Designing a nanobody against a putative pterin-4-alpha-carbinolamine dehydratase

The target was a bacterial protein, a putative pterin-4-alpha-carbinolamine dehydratase, with this sequence: MPTILTQADIQQVLGELKGWAWERDALEKTYRFGSFREAMSFMVRAAFEAEALNHHPEWANVYDRVTVRLATHDAGGKVTAKDVELARRFEKISWVG

The binder was a nanobody (VHH), which started as: EVQLVESGGGLVQPGGSLRLSCAASGSISGFNVMAWYRQAPGKGRELVAGITNNGLTLYADSVKGRFTISRDNAKNTLYLQMNSLRPEDTAVYYCAFLNLGRSGHQPSFYWGQGTLVTVSS

Structure prediction before any mutation:
């Protein structure tokens, strides 16, 4: 069973992950880009990171925006360390020239 | 389920050209991306170029102006025209199919087996 992060753990992580929130038992962020092309570039790169971790987001794209929701199905749909790691990886690629 | 078969790799001189192909089969529907990734010895896989099923393209900076990605949706075939090849383009090139998922769903990702491109004199 994956270890579910406590409220204290999540609050500490959110101090690091700027723009992320804890909503409906998941980590969520909406990324906004300068164009649909930039949003798509992010999604393609992020999907590669998700595949590398074998841990995939739920997401939605509306033109220049990508909304990402991270939770672990095997942990009752709650936040685990895998969600945090994936969010960190997304932050490293969120702006690409 | 999607299956991908690459072809067109080989040995080529610097400044030369190659055209890679990738045939996709299986359950292909919805908004999707086909892409080329490459992996040089001792490196991770990196995105080279991608194209959506409605024709939007993206390129890594290192290949812009030299490589052209295209796809034939009727045949579900992906192409990469590689011109002005350099030794640093040497890598195994992988075809990838990415279904980005519907809103609120997870993406799915499929890889081909790769085709080797060697650029050397």
């Amino acid at each position: 069973m994956p270890t579910i992060l406590t409220q204290a753990d999540i609050q500490q992580v959110l101090g690091e992950l700027k723009g992320w929130a804890w909503e409906r038992d998941a980590l969520e962020k909406t990324y906004r880009f300068g164009s649909f092309r930039e949003a798509m570039s992010f999604m393609v790169r992020a999907a590669f990171e998700a595949e590398a971790l074998n841990h995939h987001p739920e997401w939605a794209n509306v033109y220049d925006r990508v909304t990402v929701r991270l939770a672990t199905h095997d942990a009752g749909g709650k936040v685990t360390a895998k969600d945090v790691e994936l969010a960190r990886r997304f932050e490293k690629i969120s702006w690409v020239g | 389920e999607v299956q991908l078969v690459e072809s067109g790799g080989g040995l080529v001189q610097p400044g030369g050209s190659l055209r890679l192909s990738c045939a996709a089969s299986g359950s292909i529907s919805g908004f999707n991306v086909m892409a080329w990734y490459r992996q040089a010895p001792g490196k991770g896989r990196e995105l080279v170029a991608g194209i959506t099923n409605n024709g939007l393209t993206l390129y890594a900076d290192s290949v812009k102006g030299r490589f052209t990605i295209s796809r034939d949706n009727a045949k579900n075939t992906l192409y990469l025209q590689m011109n002005s090849l350099r030794p640093e383009d040497t890598a195994v090139y992988y075809c990838a199919f990415l279904n980005l998922g519907r809103s609120g769903h997870q993406p799915s990702f499929y890889w081909g087996q790769g085709t080797l491109v060697t650029v050397s004199s």

The site on the target combined a helical stretch from F36 to E51, the loop residues H56 and P57, and a strand from E58 to N61. All structures and outcomes described here were computed rather than measured, and real binding may differ.

Each design was made from the best one so far, called the template, and compared with it. Nanobody residues are numbered sequentially along the chain, not by an antibody scheme.

The L98F+G104L+F109W variant was predicted to engage the target less strongly than the starting template. All three substitutions enlarged residues in the binder's CDR3 loop. Neither the start nor the variant could be placed reliably on the target, so no contact could explain the loss.

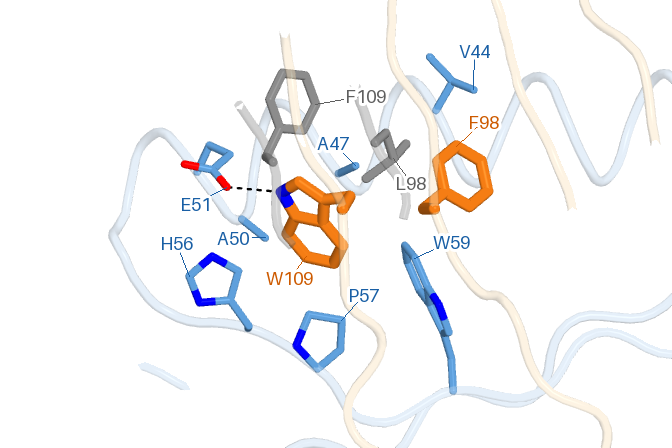
Binder substitutions F109W and L98F with target A47, E51, H56 and W59, with old side chains in gray, new ones in orange and target residues in blue. In every panel, a dashed line is a polar contact in that particular model; the text goes by what most predictions agree on, which may be fewer bonds.

Under L58E+L98P+F109W, the modelled interface became weaker. The binder gained a negative charge in CDR2, and a backbone-restricting proline and a larger aromatic ring in CDR3. Its position on the target remained uncertain.

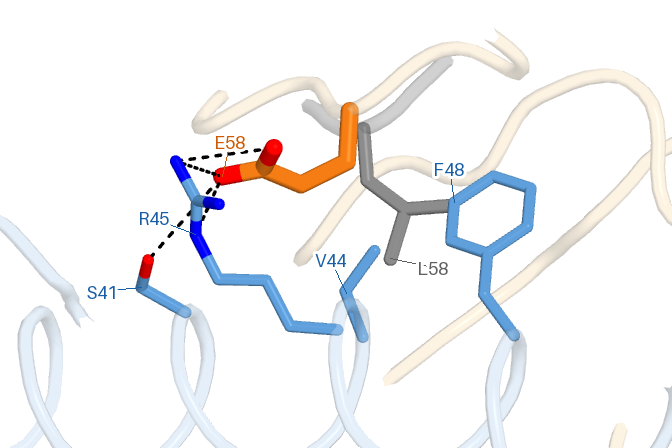
Binder L58E with target S41, V44, R45 and F48, the old binder laid onto the new pose.

With F31V+L56V+R102D, recognition of the target was expected to deteriorate. Hydrophobic side chains shrank in the binder's CDR1 and CDR2, and a CDR3 charge was reversed. No dependable pose emerged, and the three effects could not be separated.

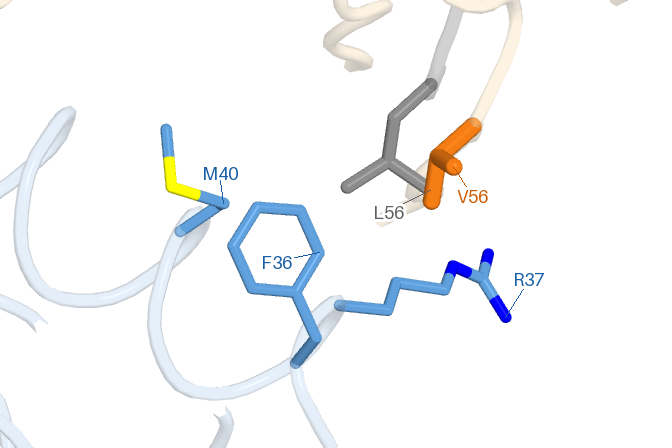
Binder L56V with target F36, R37 and M40.

P107E was classed as reducing predicted affinity. Replacing this CDR3 proline with glutamate both freed the binder's backbone and added a charge, but the complex was too uncertain to show which mattered.

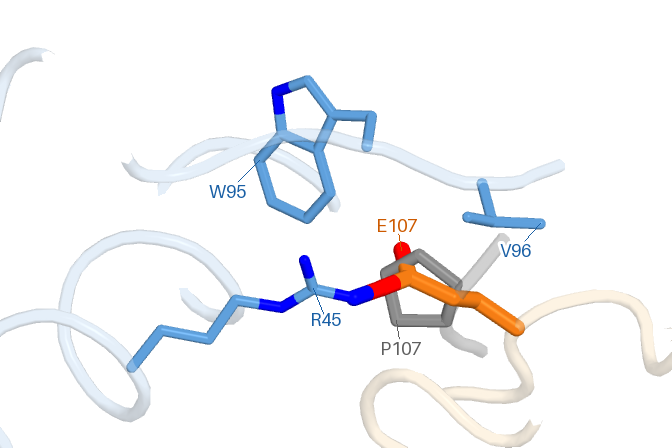
Binder P107E with target R45, W95 and V96, the old binder superimposed on the new pose.

F109T gave essentially no change in predicted binding. A small polar residue served about as well as the aromatic ring at this CDR3 position, in a binder that still lacked a settled pose. The substitution was not kept.

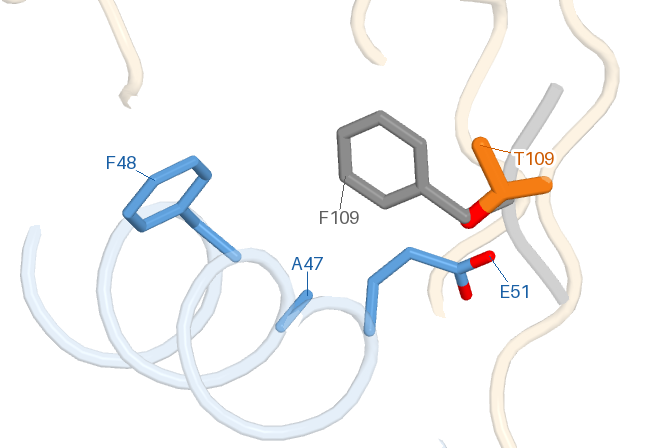
Binder F109T with target A47, F48 and E51.

The L56Q variant was computed to engage the target about as strongly as the template. Exchanging a CDR2 leucine for a polar amide left the binder's placement unresolved, and the leucine stayed.

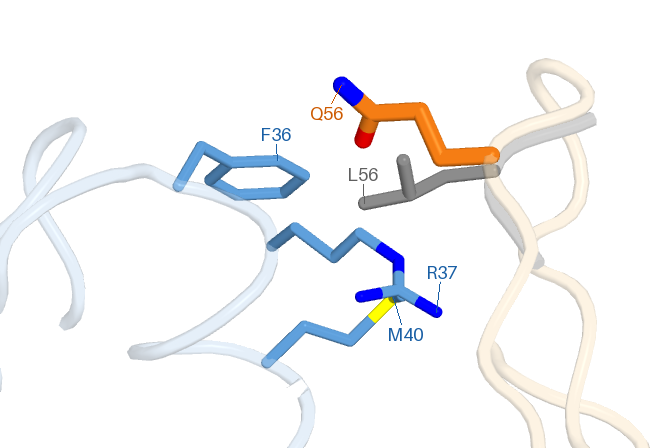
Binder L56Q with target F36, R37 and M40.

Under F31G+L98K+P107I, the predicted interface weakened. The binder lost a CDR1 aromatic ring, while CDR3 gained a positive charge and traded proline for isoleucine. Again there were no trustworthy contacts to interpret.

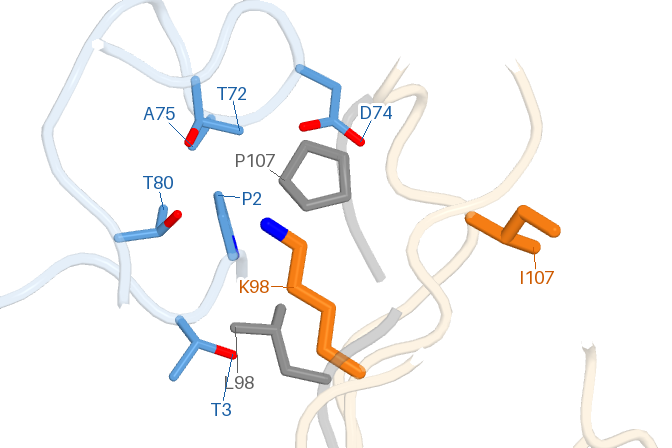
Binder L98K and P107I with target P2, T3, T72 and D74, the old binder laid onto the new pose.

With L58D, recognition was predicted to deteriorate. This put an acid at binder position 58 with no accompanying change, suggesting that leucine suited it better, although the uncertain pose could not show why.

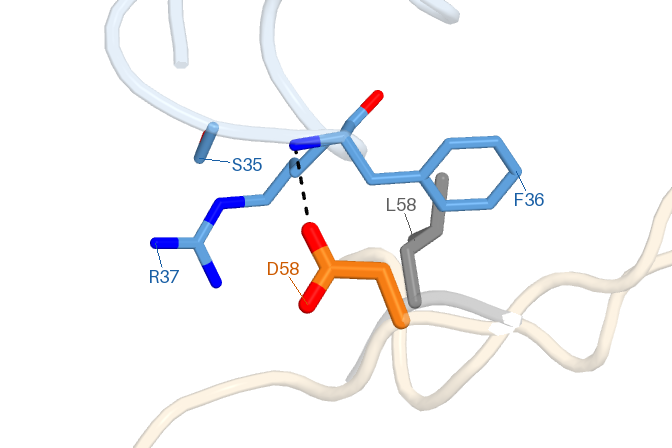
Binder L58D with target S35, F36 and R37, the old binder overlaid on the new pose.

T52S+S103G+P107N lowered the computed affinity. It trimmed a methyl group from the binder's CDR2 and probably made CDR3 more flexible. Flexible loops cost more to order on binding, but no reliable structure supported that explanation here.

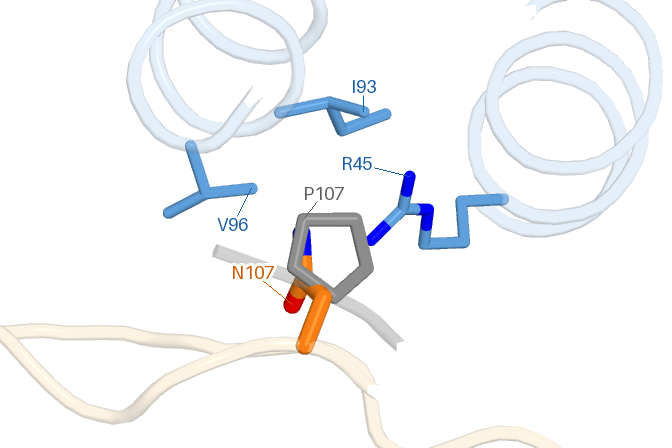
Binder P107N with target R45, I93 and V96, the old binder laid onto the new pose.

F109N made a worse binder in the prediction. Threonine had been tolerated at this CDR3 position, so loss of the ring alone seemed an insufficient reason. The pose was still undefined, and the starting sequence remained the template.

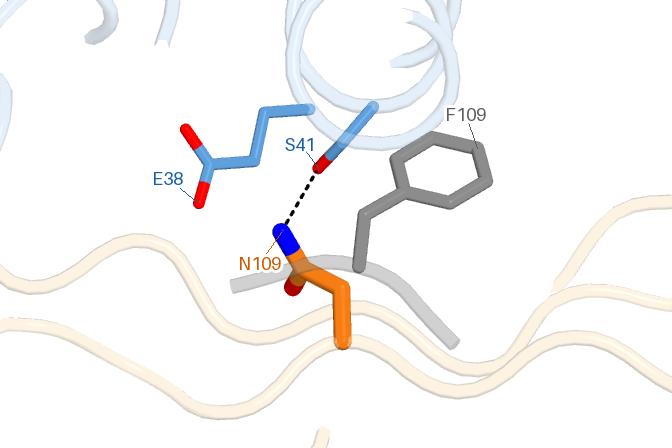
Binder F109N with target E38 and S41, the old binder superimposed on the new pose.

The G101N variant was predicted to engage the target far more strongly, and it became the template. For the first time the binder took up a well-defined position. Along the target helix, binder F31 rested on M40, binder V33 on V44, and binder L98 on A47 and F48. CDR3 also formed backbone hydrogen bonds with target W59.

The binder's new N101 itself only grazed W59, so its own contacts did not explain so large a gain. Glycine allows many backbone shapes, and asparagine may have steered CDR3 toward one that fitted the target strand.

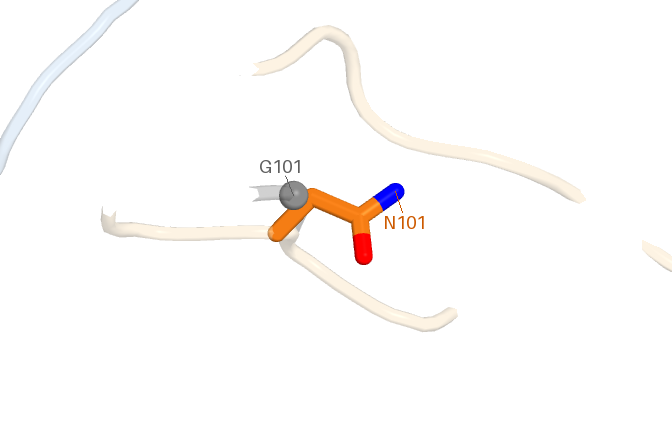
Binder G101N, with no target residue close enough to be drawn.

Under V33M+L56K+L100W, the modelled interface became far weaker. In the template, binder V33 lay against target V44, binder L56 against target R37 and S41, and binder L100 against target M43 and V44. The variant no longer had a reliable pose. Methionine and tryptophan may have crowded the helix, and lysine may have been repelled by target R37, but no single substitution could be blamed.

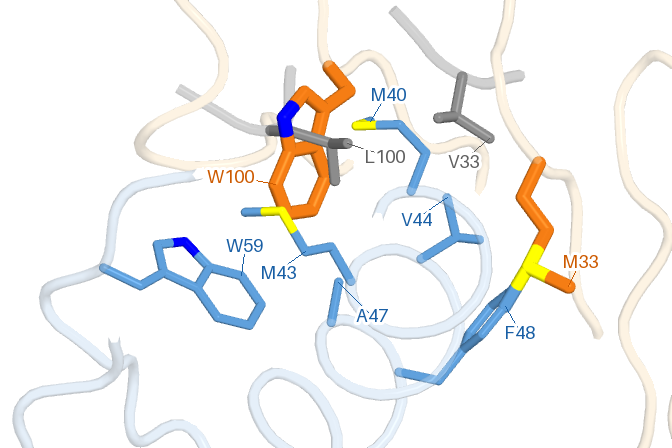
Binder L100W and V33M with target M40, M43, V44, F48 and W59.

With N101R, recognition was expected to deteriorate. Arginine, like asparagine, hardly reached target W59, and the losses appeared further along CDR3. Binder R102 left target N61, binder H105 lost its backbone hydrogen bond with target W59, and binder Q106 left target E58. This suggested that position 101 acted through loop shape, and that asparagine offered something beyond simply replacing glycine.

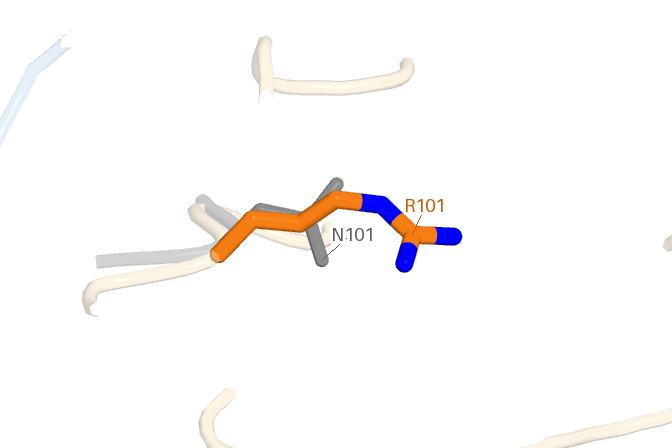
Binder N101R, with no target residue near enough to be shown.

F31L+L98F+H105K was classed as enhancing predicted affinity and became the template. Binder L31 kept the contact with target M40, while binder F98 kept those with target A47 and F48, where an aromatic ring could offer a broader nonpolar surface. Binder position 105 exchanged its backbone hydrogen bond with target W59 for packing against target H56.

Elsewhere, the binder's N54 and L56 gained contact with target M40, the backbone hydrogen bond to target W59 passed from binder L100 to N101, and binder R102 lost its packing against target M40 and N61. The gain belonged to the set: L98F had also appeared in a losing combination, before any pose was established.

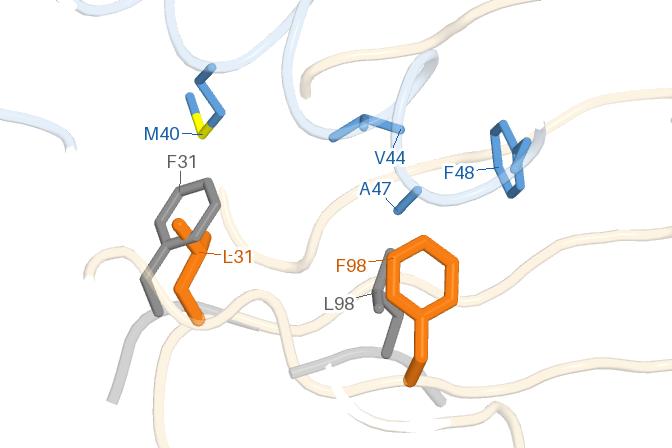
Binder L98F and F31L with target M40, V44, A47 and F48.

L56I+L58D+R102T gave a far worse binder in the prediction. Binder I56 still touched target R37 and M40 but no longer S41. Binder L58 had packed against target F48, whereas D58 formed a salt bridge with target R45. Binder T102 lay against target M43 and N61 instead of F36, keeping the backbone hydrogen bond with N61. Binder P107 gained packing against target H56, but binder N54 came away from target M40, and binder Q106 from target P57.

An exposed salt bridge often fails to repay the loss of hydrophobic packing, because both charges are already well solvated. That reading agreed with the earlier result for L58D alone, although the substitution was not isolated here.

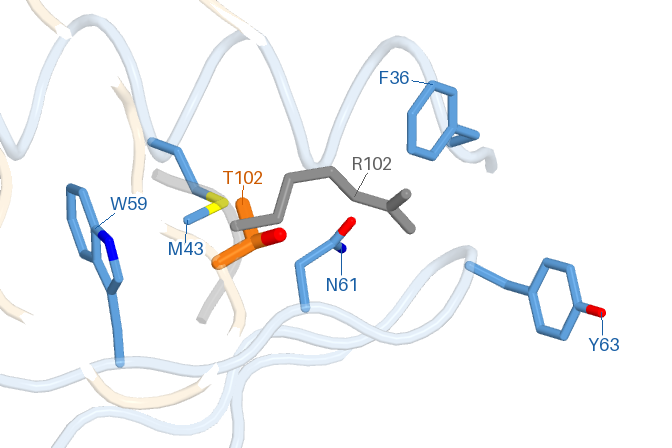
Binder R102T with target F36, M43, W59, N61 and Y63.

The R102T+Q106P+P107L variant was computed to engage the target less strongly than the template. Binder Q106 had packed against target A47, P57 and W59 and paired its backbone with P57. Binder L107 took over those contacts and also lay against target H56, leaving binder P106 beside target E58. Binder T102 hydrogen-bonded to the backbone of target W59, giving up the arginine's bonds to N61.

Backbone hydrogen bonds were also lost from binder N101 and G104 to target W59, and from binder F109 to target E51. Proline has no amide hydrogen and restricts the chain, so moving it one place earlier may have shifted the loop's alignment with the strand.

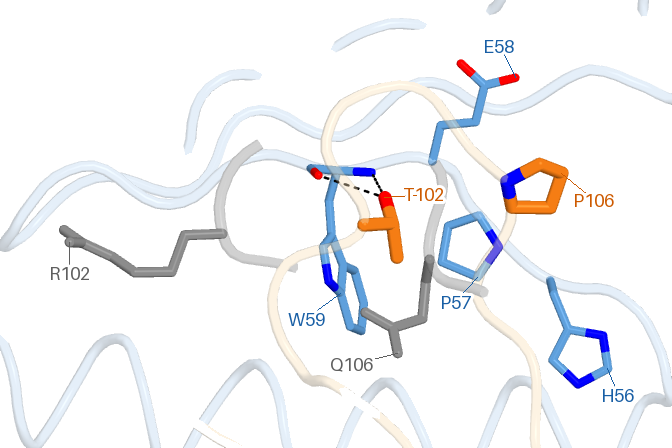
Binder Q106P and R102T with target H56, P57, E58 and W59, the old binder laid onto the new pose.

Under R102T+P107M+F109V, the predicted interface became stronger, and this design became the template. Where binder P107 had only brushed target H56, M107 packed against target A47, H56 and W59 and made backbone hydrogen bonds with H56 and P57. Methionine supplied both a flexible hydrophobic side chain and a free backbone amide, which plausibly suited this junction of helix, loop and strand.

Binder T102 traded target F36 for packing against M43 and N61, retaining the backbone pairing with N61. The smaller binder V109 lay against target E51 and H56, giving up A47, F48 and the hydrogen bond to E51. Binder V33 reached target F48, and binder F98 reached target E51. Binder L100 left target M43 and V44 but regained its hydrogen bond to target W59. R102T had also been in two losing designs, so its own contribution remained unknown.

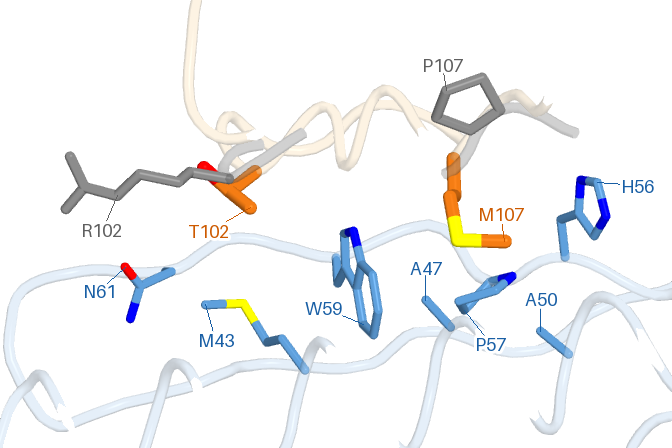
Binder R102T and P107M with target M43, A47, H56, P57, W59 and N61.

With L100F+Q106F+V109W, recognition was predicted to deteriorate sharply. In the template, binder L100 packed against and hydrogen-bonded to target W59, binder Q106 did likewise with target H56, and binder V109 touched target E51 and H56. With aromatic rings at all three positions, the binder could no longer be placed with confidence. The closely fitted loop probably had too little room for their combined bulk.

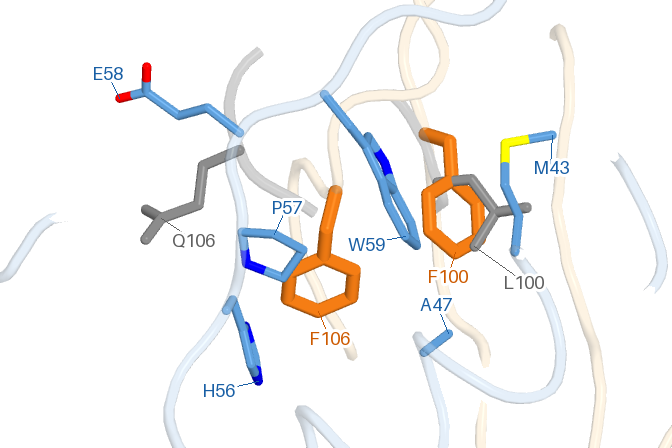
Binder Q106F and L100F with target M43, H56, P57 and W59, the variant laid onto the earlier design's pose.

L31G was classed as reducing predicted affinity and was not kept. Binder L31 in CDR1 had rested on target M40, whereas glycine made no consistent contact with the target. As a single substitution, it gave fairly direct support for a hydrophobic side chain here, though added loop flexibility may also have contributed.

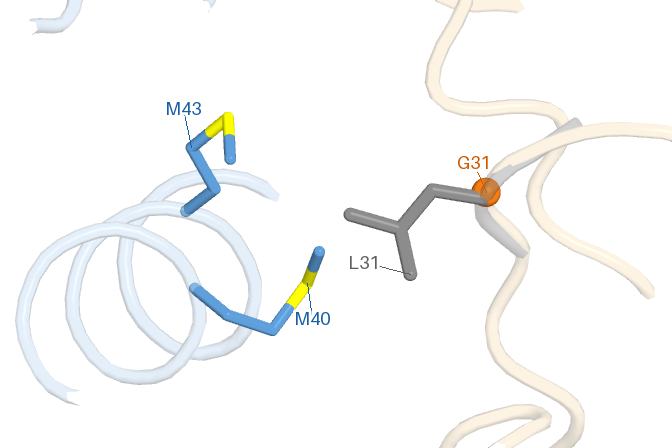
Binder L31G with target M40 and M43.

The best design overall carried F31L+L98F+G101N+R102T+H105K+P107M+F109V. It had a confidently modelled interface and was predicted to bind far better than the start.

Its sequence was: EVQLVESGGGLVQPGGSLRLSCAASGSISGLNVMAWYRQAPGKGRELVAGITNNGLTLYADSVKGRFTISRDNAKNTLYLQMNSLRPEDTAVYYCAFFNLNTSGKQMSVYWGQGTLVTVSS

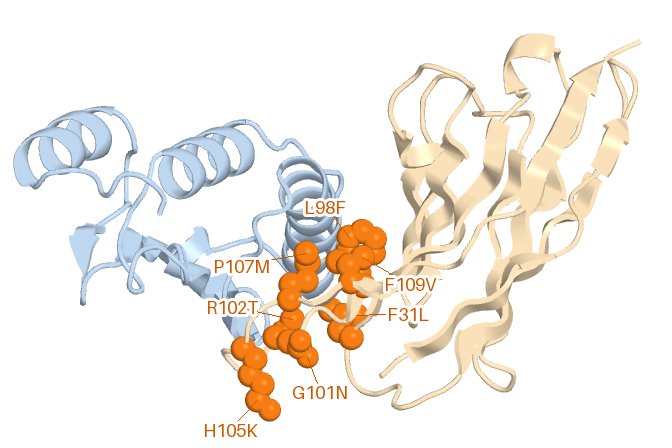
The whole final complex, with the target in pale blue, the binder in pale orange and the side chains that differ from the start as orange spheres.

Taken together, the predictions favored mostly hydrophobic cover for the target helix. Target M40 was surrounded by binder L31, T52, N54 and L56, and target F48 by binder V33, A35, L47, L58 and F98. Target E51 met binder F98 and V109 and hydrogen-bonded with the binder's framework residue W111.

Along the target's loop and strand, they favored a CDR3 able to pair through its backbone: binder L100, G104 and K105 with target W59, binder T102 with target N61, and binder M107 with target H56 and P57. The best binder had polar glutamine at 106 and flexible, hydrophobic methionine at 107. Asparagine at binder position 101 gave the clearest single gain over glycine and also beat arginine, despite little direct contact.

The predictions argued against removing the binder's side chain at 31 or placing an acid at 58. Less certainly, because these changes came only in combinations, they disfavored proline at 106 and added aromatic bulk at 100, 106 and 109. What they favored was moderately sized nonpolar side chains around the binder's F98, next to a loop shaped to follow the target's backbone.